The target was a MerR family transcriptional regulator from Priestia.

Target sequence: MENVLTIKEVANITGVSVHTLRYYEKIGLLSHIKRDENGYRQYCEGDLSWIAFLLRLRKTGMPMIQMKQFSDLRSQGNSTASSRRKLLEEHHSNVQEEIKELEGNLQEIQKKIAYYKELEKQ

Starting nanobody, numbered sequentially along the chain: QLQLVESGGGLVQAGGSMRLSCAASGSISLDIMGWHRQAPGKQRELVAAIFEENTYYDDSVKGRFTISRDNTKNTVYLQMNSLKVEDTAVYYCARLSSSRVNGKFYWGQGTQVTVSS

Co-folded model of the target and the binder:
């Protein structure tokens, strides 16, 4: 079997604090984390992959409540694959809209930069 | 299919330095990338990992090894300094994609590092 990781190792790899990892487990974003004989958490490759995916959702602005919905659907198995796809499609659309808005704002900033460059020539 | 190609291994004297490279077939900027090693008769162990701005090192190599990456070349590096005979192992590049929900590490073929006294 592959190596297991401690919560400290996962925190160092992912940049997610130990406190946040424990919180994610408590609220059900992380489920079925195994424990050793002494009660310490043992993370496998699948857990690490799932944490990385959650971080991608968070970084692209998915609200915690939607991340929880996705996690709950995931825990129910393959029967919810369509519902999970639709959640991601909605999120994808929201992110595309945010990118378009940022591009527009950037264009306005570029105009302001040009204005100040002309002002400097006085 | 994901492909990982390691290079840079070989024979080096104790106290020396060596740099391993791992070229990936696609973007690695959002993935967890790592180096593992397996010495004869031992289990494969995580040596170093990099994810975004975060790095991890096993205590046995901390201060001597440095993991880095170049996202424009989709390449991960392991700079190994102050090498010891105990560092002798096959070194594997590993990639864990964040786009797969229950993914596993994808492994390269491995590159032999031999440290002689």
């Amino acid at each position: 079997m592959e190596n297991v990781l401690t919560i400290k190792e996962v925190a160092n790899i992912t940049g997610v604090s130990v406190h946040t990892l424990r919180y994610y487990e408590k609220i059900g974003l992380l489920s079925h984390i195994k424990r050793d004989e002494n009660g310490y958490r043992q993370y496998c490759e699948g857990d690490l992959s799932w944490i990385a995916f959650l971080l991608r959702l968070r970084k692209t602005g998915m609200p915690m409540i939607q991340m929880k919905q996705f996690s709950d659907l995931r825990s129910q198995g393959n029967s919810t694959a369509s519902s999970r796809r639709k959640l991601l499609e909605e999120h994808h659309s929201n992110v595309q809209e945010e990118i378009k808005e940022l591009e527009g704002n950037l264009q306005e900033i570029q105009k302001k930069i040009a204005y100040y460059k002309e002002l400097e020539k006085q | 299919q994901l492909q990982l190609v390691e290079s840079g291994g070989g024979l080096v004297q104790a106290g020396g330095s060596m740099r391993l490279s791992c070229a990936a077939s696609g973007s690695i900027s959002l993935d967890i990338m790592g180096w593992h090693r397996q010495a004869p008769g031992k289990q494969r162990e995580l040596v170093a990992a990099i994810f975004e701005e975060n790095t991890y090192y096993d205590d046995s190599v901390k201060g001597r090894f440095t993991i880095s990456r170049d996202n424009t070349k989709n390449t991960v590096y392991l700079q190994m300094n102050s090498l010891k005979v105990e560092d002798t192992a096959v070194y594997y590049c590993a990639r864990l994609s964040s786009s797969r929900v229950n993914g596993k590490f994808y492994w390269g073929q491995g590159t032999q590092v031999t440290v002689s006294s």

All structures and binding effects described here were computed; none was measured.

The first trial paired G103E with K104L in CDR3, and the predicted result was a loss of binding relative to the starting design. Binder Gly103 had only grazed target Glu45, Gly46 and Ser49, while binder Lys104 brushed that same glutamate. The variant could not be placed reliably, but adding an acid and removing a base beside a target carboxylate may have been unfavorable.

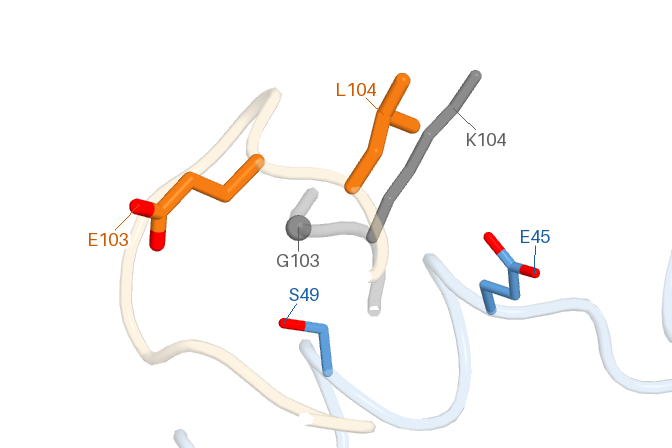
G103E and K104L near target Glu45 and Ser49, with old side chains in gray, new ones in orange and target residues in blue. Dashes in these pictures mark polar contacts in a single prediction; the text counts only contacts that most of the models share.

The F51P/V101D variant was expected to bind less avidly than the current lead, still the starting design. Binder Phe51, in CDR2, had rested on target Ile13, Thr14 and Ala52, and Val101, in CDR3, on target Arg74. No dependable pose emerged, though giving up both hydrophobic contacts was a plausible cause.

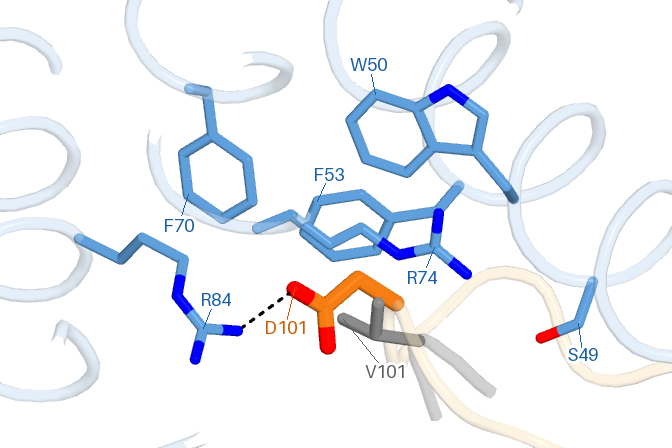
V101D among target Ser49, Trp50, Phe53 and Arg74.

L30Y with Y56P left predicted binding essentially unchanged and was not kept. In CDR1, Tyr30 lay against target Arg56 as leucine had. In CDR2, Pro56 gave up the tyrosine's hydrogen bond and packing with target Glu9, but retained target Ile13 and reached the adjacent Asn12, perhaps in compensation.

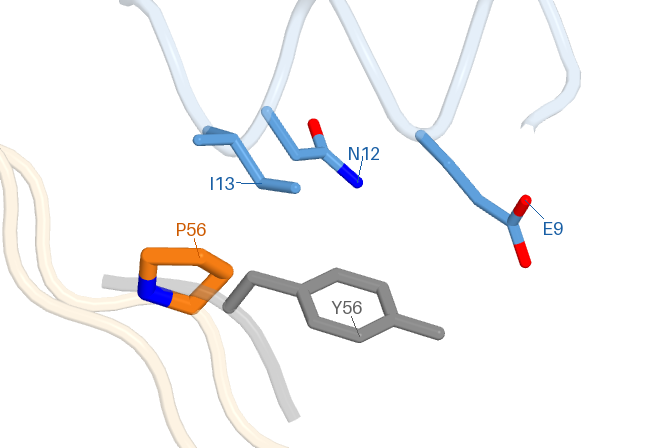
Y56P beside target Glu9, Asn12 and Ile13.

With F51Y and N102E, the modelled complex was about as stable as before, so the current lead stood. Binder Tyr51 held target Thr14 but lost Ile13 and Ala52, while binder Ala49 picked up that isoleucine. In CDR3, Glu102 formed a salt bridge to target Arg74 where asparagine had made no steady contact. Gains and losses may have cancelled.

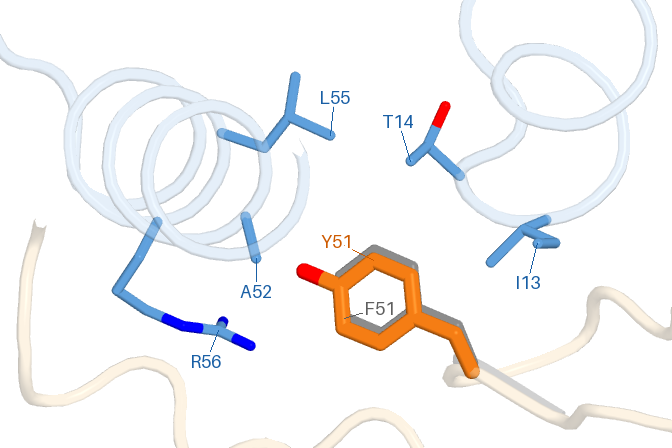
F51Y with target Ile13, Thr14 and Ala52.

Set against the current lead, V101P had the predicted advantage and was carried forward. Valine had simply leaned on target Arg74, whereas binder Pro101 made a backbone hydrogen bond to it and nestled against target Trp50 and Phe53. Proline rings sit well on aromatic faces, and this one may also have stiffened CDR3.

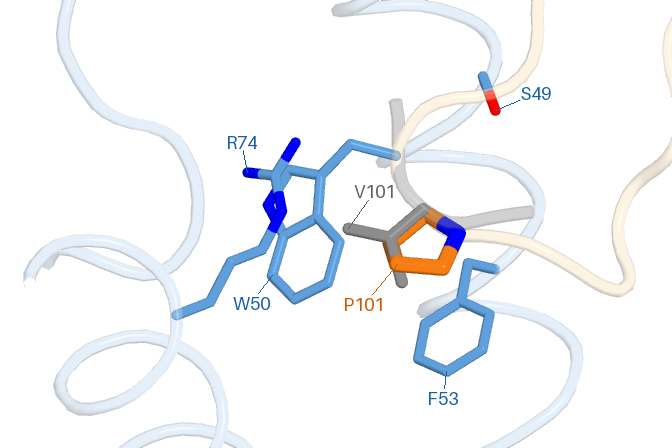
V101P with target Trp50, Phe53 and Arg74.

When the binder took on F51S and K104H, the computed result was a large loss of binding. In the current lead, Phe51 contacted target Thr14 and Ala52, and binder Lys104 lay along target Glu45. The variant had no trustworthy pose. Serine probably could not replace the ring's nonpolar surface, though losing the lysine may also have mattered.

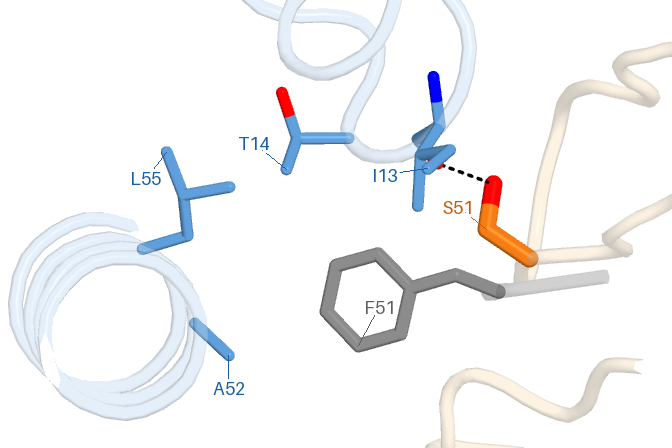
F51S near target Ile13, Thr14, Ala52 and Leu55.

The P101W variant was predicted to bind far less avidly than the current lead. It removed the proline that had fitted against target Trp50, Phe53 and Arg74, and no convincing arrangement was found. Presumably the indole was too bulky, or the loop depended on proline's restricted backbone.

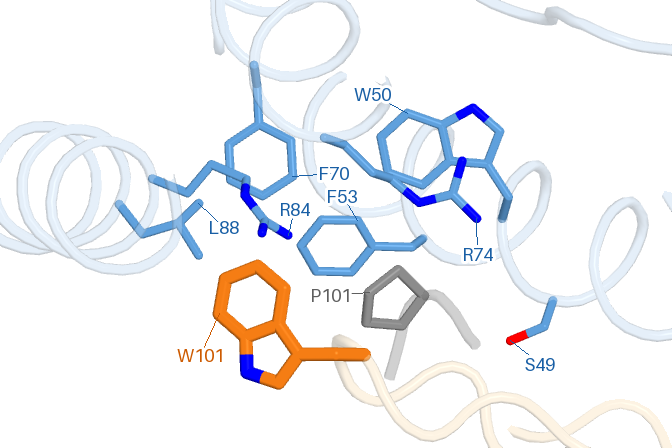
P101W among target Trp50, Phe53, Phe70 and Arg74.

E52D with Y56L, both in CDR2, greatly strengthened predicted binding, and this variant became the current lead. The binder's shorter acid switched its salt bridge from target Lys59 to Arg56. Binder Leu56 lost the hydrogen bond to target Glu9 but still lay against Glu9 and Ile13, and now Leu5 too. Binder Ala49 and Phe51 gained contact with target Ile13 as binder Ile32 lost it, and the Phe51 ring also met target Arg56. The loop seemed better seated, although neither mutation could be credited alone.

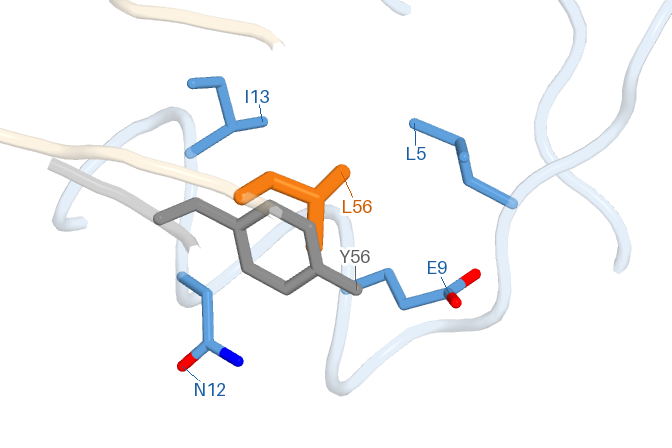
Y56L with target Leu5, Glu9, Asn12 and Ile13.

Given L30D and L56F, the complex was computed to be about as stable as before, and neither was retained. Binder Asp30 kept the backbone hydrogen bond to target Arg56 and exchanged packing on it for a salt bridge. Binder Phe56 traded target Leu5 for Asn12. Target Ile13 regained binder Ile32 but lost binder Phe51 and Asn54, in what looked like an even exchange overall.

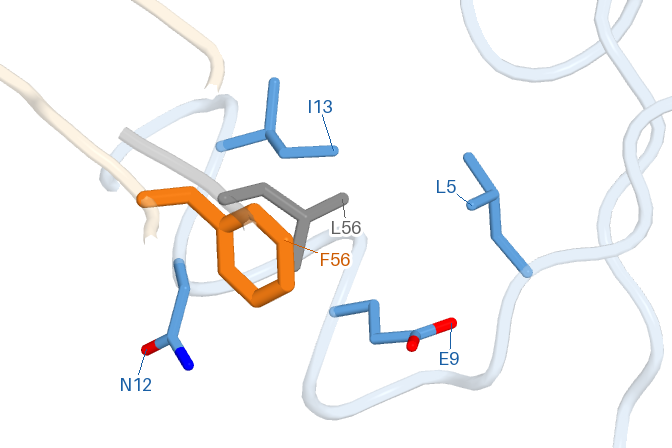
L56F with target Leu5, Glu9, Asn12 and Ile13.

Between S97T/F105W and the current lead, the predicted advantage went to the variant, which took its place. In CDR3, Thr97 made a backbone hydrogen bond to target Ser49, which serine had scarcely reached, while binder Trp105 preserved phenylalanine's packing and backbone hydrogen bond with target Glu45. Binder Ile32 gained target Ala52, and binder Phe51 lost target Thr14. The branched threonine may have steadied the backbone, or the larger ring covered more surface; the trial did not separate them.

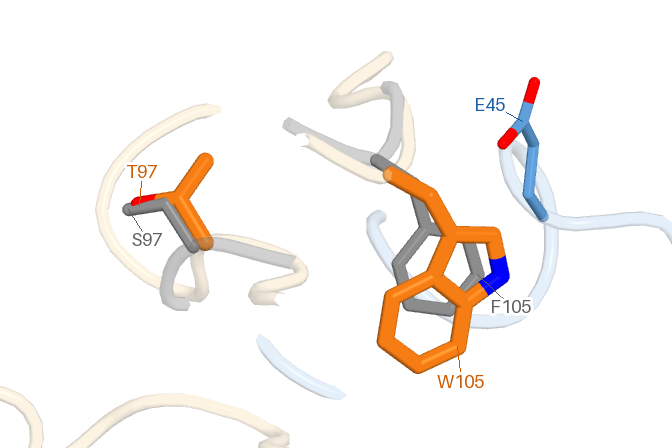
F105W and S97T, shown with target Glu45.

Introducing D31L into CDR1 led to a large predicted loss of binding. Binder Asp31 had only skimmed target Arg56, and leucine found no steady partner. Farther off, binder Pro101 left target Trp50 and Phe53, and binder Gly103 lost its backbone hydrogen bond to target Ser49. The local contacts did not explain so large an effect; the aspartate may have supported loop shape or long-range attraction.

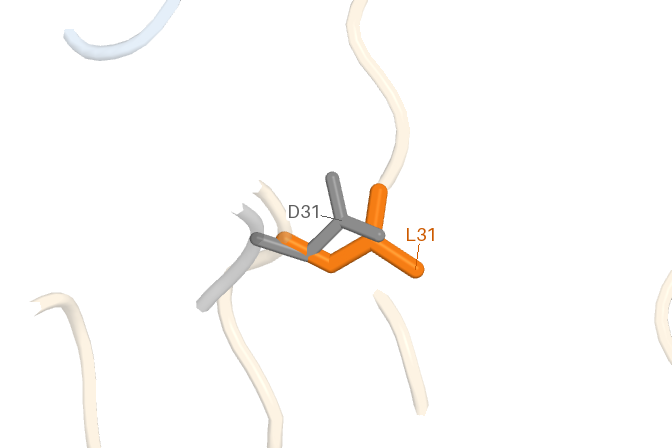
D31L, with no target residue near enough to be drawn.

The N102D/K104P variant was expected to bind far less avidly than the current lead. Binder Asp102 turned a hydrogen bond with target Arg74 into a salt bridge, while binder Pro104 all but lost the lysine's contact with target Glu45. Since an acid at binder position 102 had been tolerated in an earlier pair, suspicion fell on the proline, which removed a positive charge and constrained the backbone, but this remained an inference.

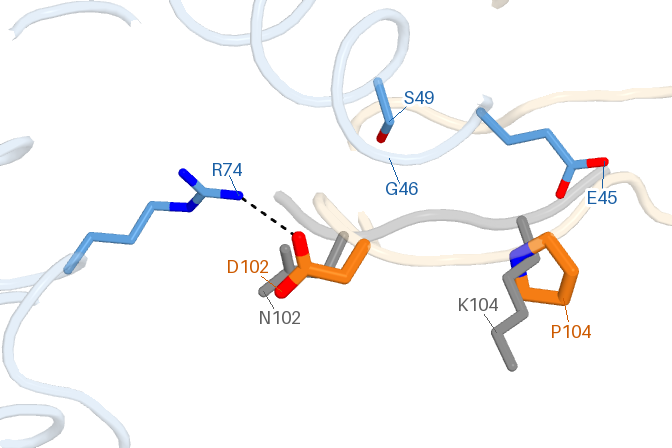
N102D and K104P with target Glu45, Gly46, Ser49 and Arg74.

N54Q with S98R sharply weakened modelled binding. In CDR2, Gln54 kept target Ile13 and added Gly15. In CDR3, Arg98 stayed on target Ala52 and gained hydrogen bonds to its backbone and to target Ser49, but brought a positive charge close to target Arg56. Binder Gly103 also gained a backbone hydrogen bond with target Gly46. However, binder Ile32, Phe51 and Arg100 lost their respective contacts with target Ala52, Arg56 and Ser49. Repulsion and crowding probably outweighed the new bonds.

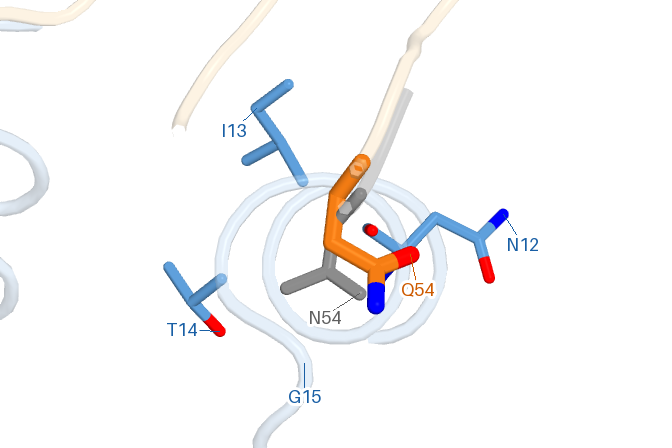
N54Q beside target Asn12, Ile13, Thr14 and Gly15.

Once the binder acquired D52Y, the complex was predicted to be less stable. The salt bridge to target Arg56 disappeared, as did binder Phe51's packing on that arginine, and the tyrosine merely grazed target Lys59. New hydrogen bonds from binder Asn54 to the target Ile13 backbone and from binder Ser98 to target Arg56 apparently could not replace the charge pair.

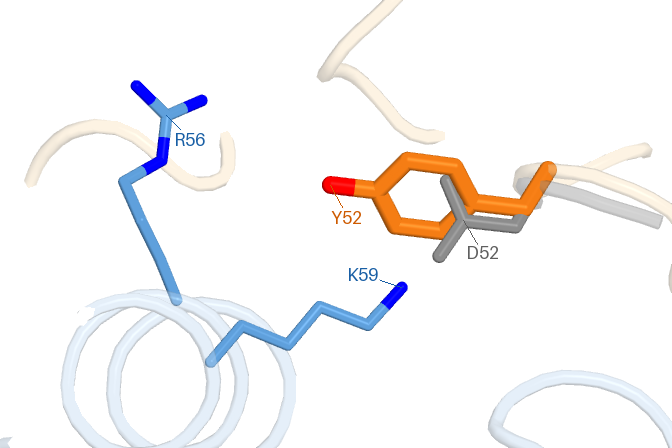
D52Y with target Arg56 and Lys59.

For S98W against the current lead, the computed advantage stayed with the lead. Binder Ser98 had sat on target Ala52, whereas tryptophan reached target Phe53. Binder Pro101 lost both that ring and target Trp50, and binder Arg100 lost its backbone hydrogen bond to target Ser49. The indole appeared to displace its own loop.

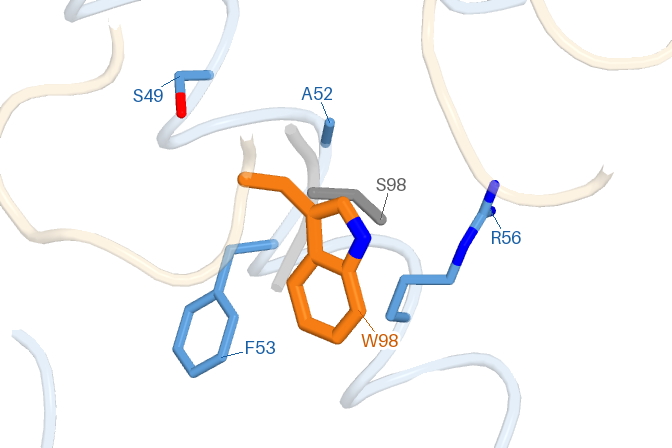
S98W with target Ser49, Ala52, Phe53 and Arg56.

When the binder took on I32S and S98Y, the predicted result was a severe loss of binding. Ile32, in CDR1, had covered target Leu48 and Ala52, with binder Ser98 against the same alanine. The variant's pose was too uncertain to interpret, but lost hydrophobic packing and added bulk could both have contributed.

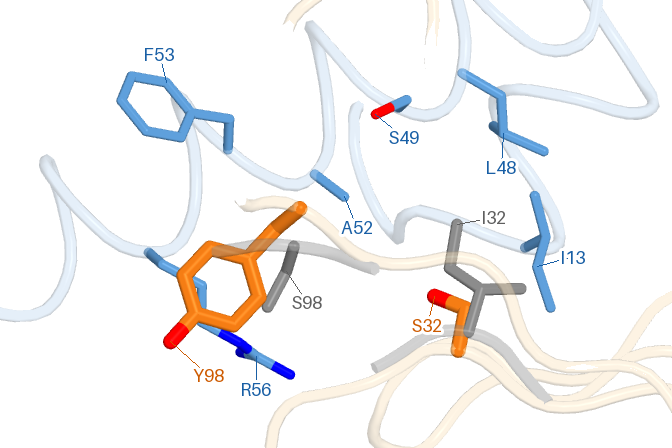
S98Y and I32S laid onto the earlier design's pose, near target Leu48, Ala52, Phe53 and Arg56.

The D52K/S98H variant was modelled as binding far less avidly than the current lead. Binder Lys52 had no steady partner where aspartate had paired with target Arg56. Binder His98 touched target Ala52 and hydrogen-bonded to that arginine, but binder Ile32 lost the alanine and binder Phe51 lost both. Charge reversal and crowding were each plausible causes.

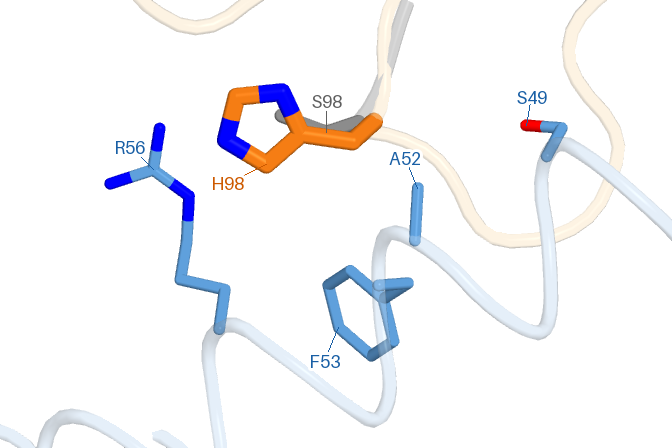
S98H with target Ser49, Ala52, Phe53 and Arg56.

The best design therefore carried E52D, Y56L, S97T, V101P and F105W. It was predicted to bind far better than the starting nanobody, through a confidently modelled interface.

Final sequence: QLQLVESGGGLVQAGGSMRLSCAASGSISLDIMGWHRQAPGKQRELVAAIFDENTLYDDSVKGRFTISRDNTKNTVYLQMNSLKVEDTAVYYCARLTSSRPNGKWYWGQGTQVTVSS

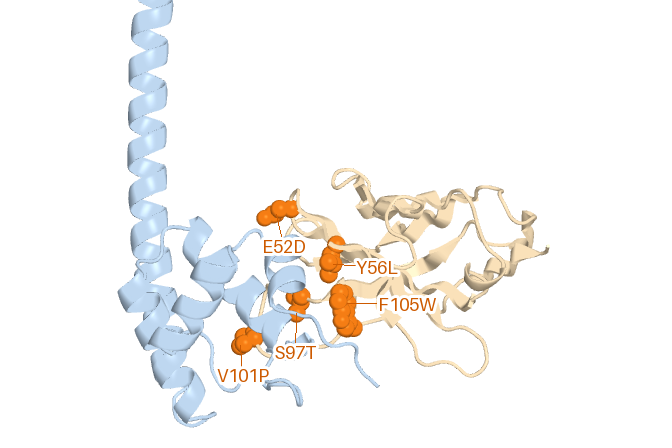
The whole final complex, with the target in pale blue, the binder in pale orange and the mutated side chains as orange spheres.

On this largely helical site, the predictions favored a nonpolar center: binder Ile32, Ala49, Phe51, Leu56 and Leu96 covering target Leu5, Ile13, Leu48 and Ala52. Binder position 51 seemed to need an aromatic ring, while positions 30 and 56 were more permissive. Around that center, the preferred binder had a short acid at 52 facing target Arg56 and a proline at 101 against target Trp50 and Phe53. Its CDR3, with Thr97 and Trp105 favored as a pair, made backbone hydrogen bonds to target Ser49 and Glu45.

The predictions also favored keeping binder Asp31 and a small residue at 98, and possibly Lys104, which was only changed alongside other positions. They argued against bulk at binder positions 98 and 101, losing the acid at 52, and, on the evidence of paired mutations, shrinking the hydrophobic side chains at 32 and 51. Extra hydrogen bonds brought no predicted benefit when they came at the expense of the packing and charge pairing around target Ala52 and Arg56.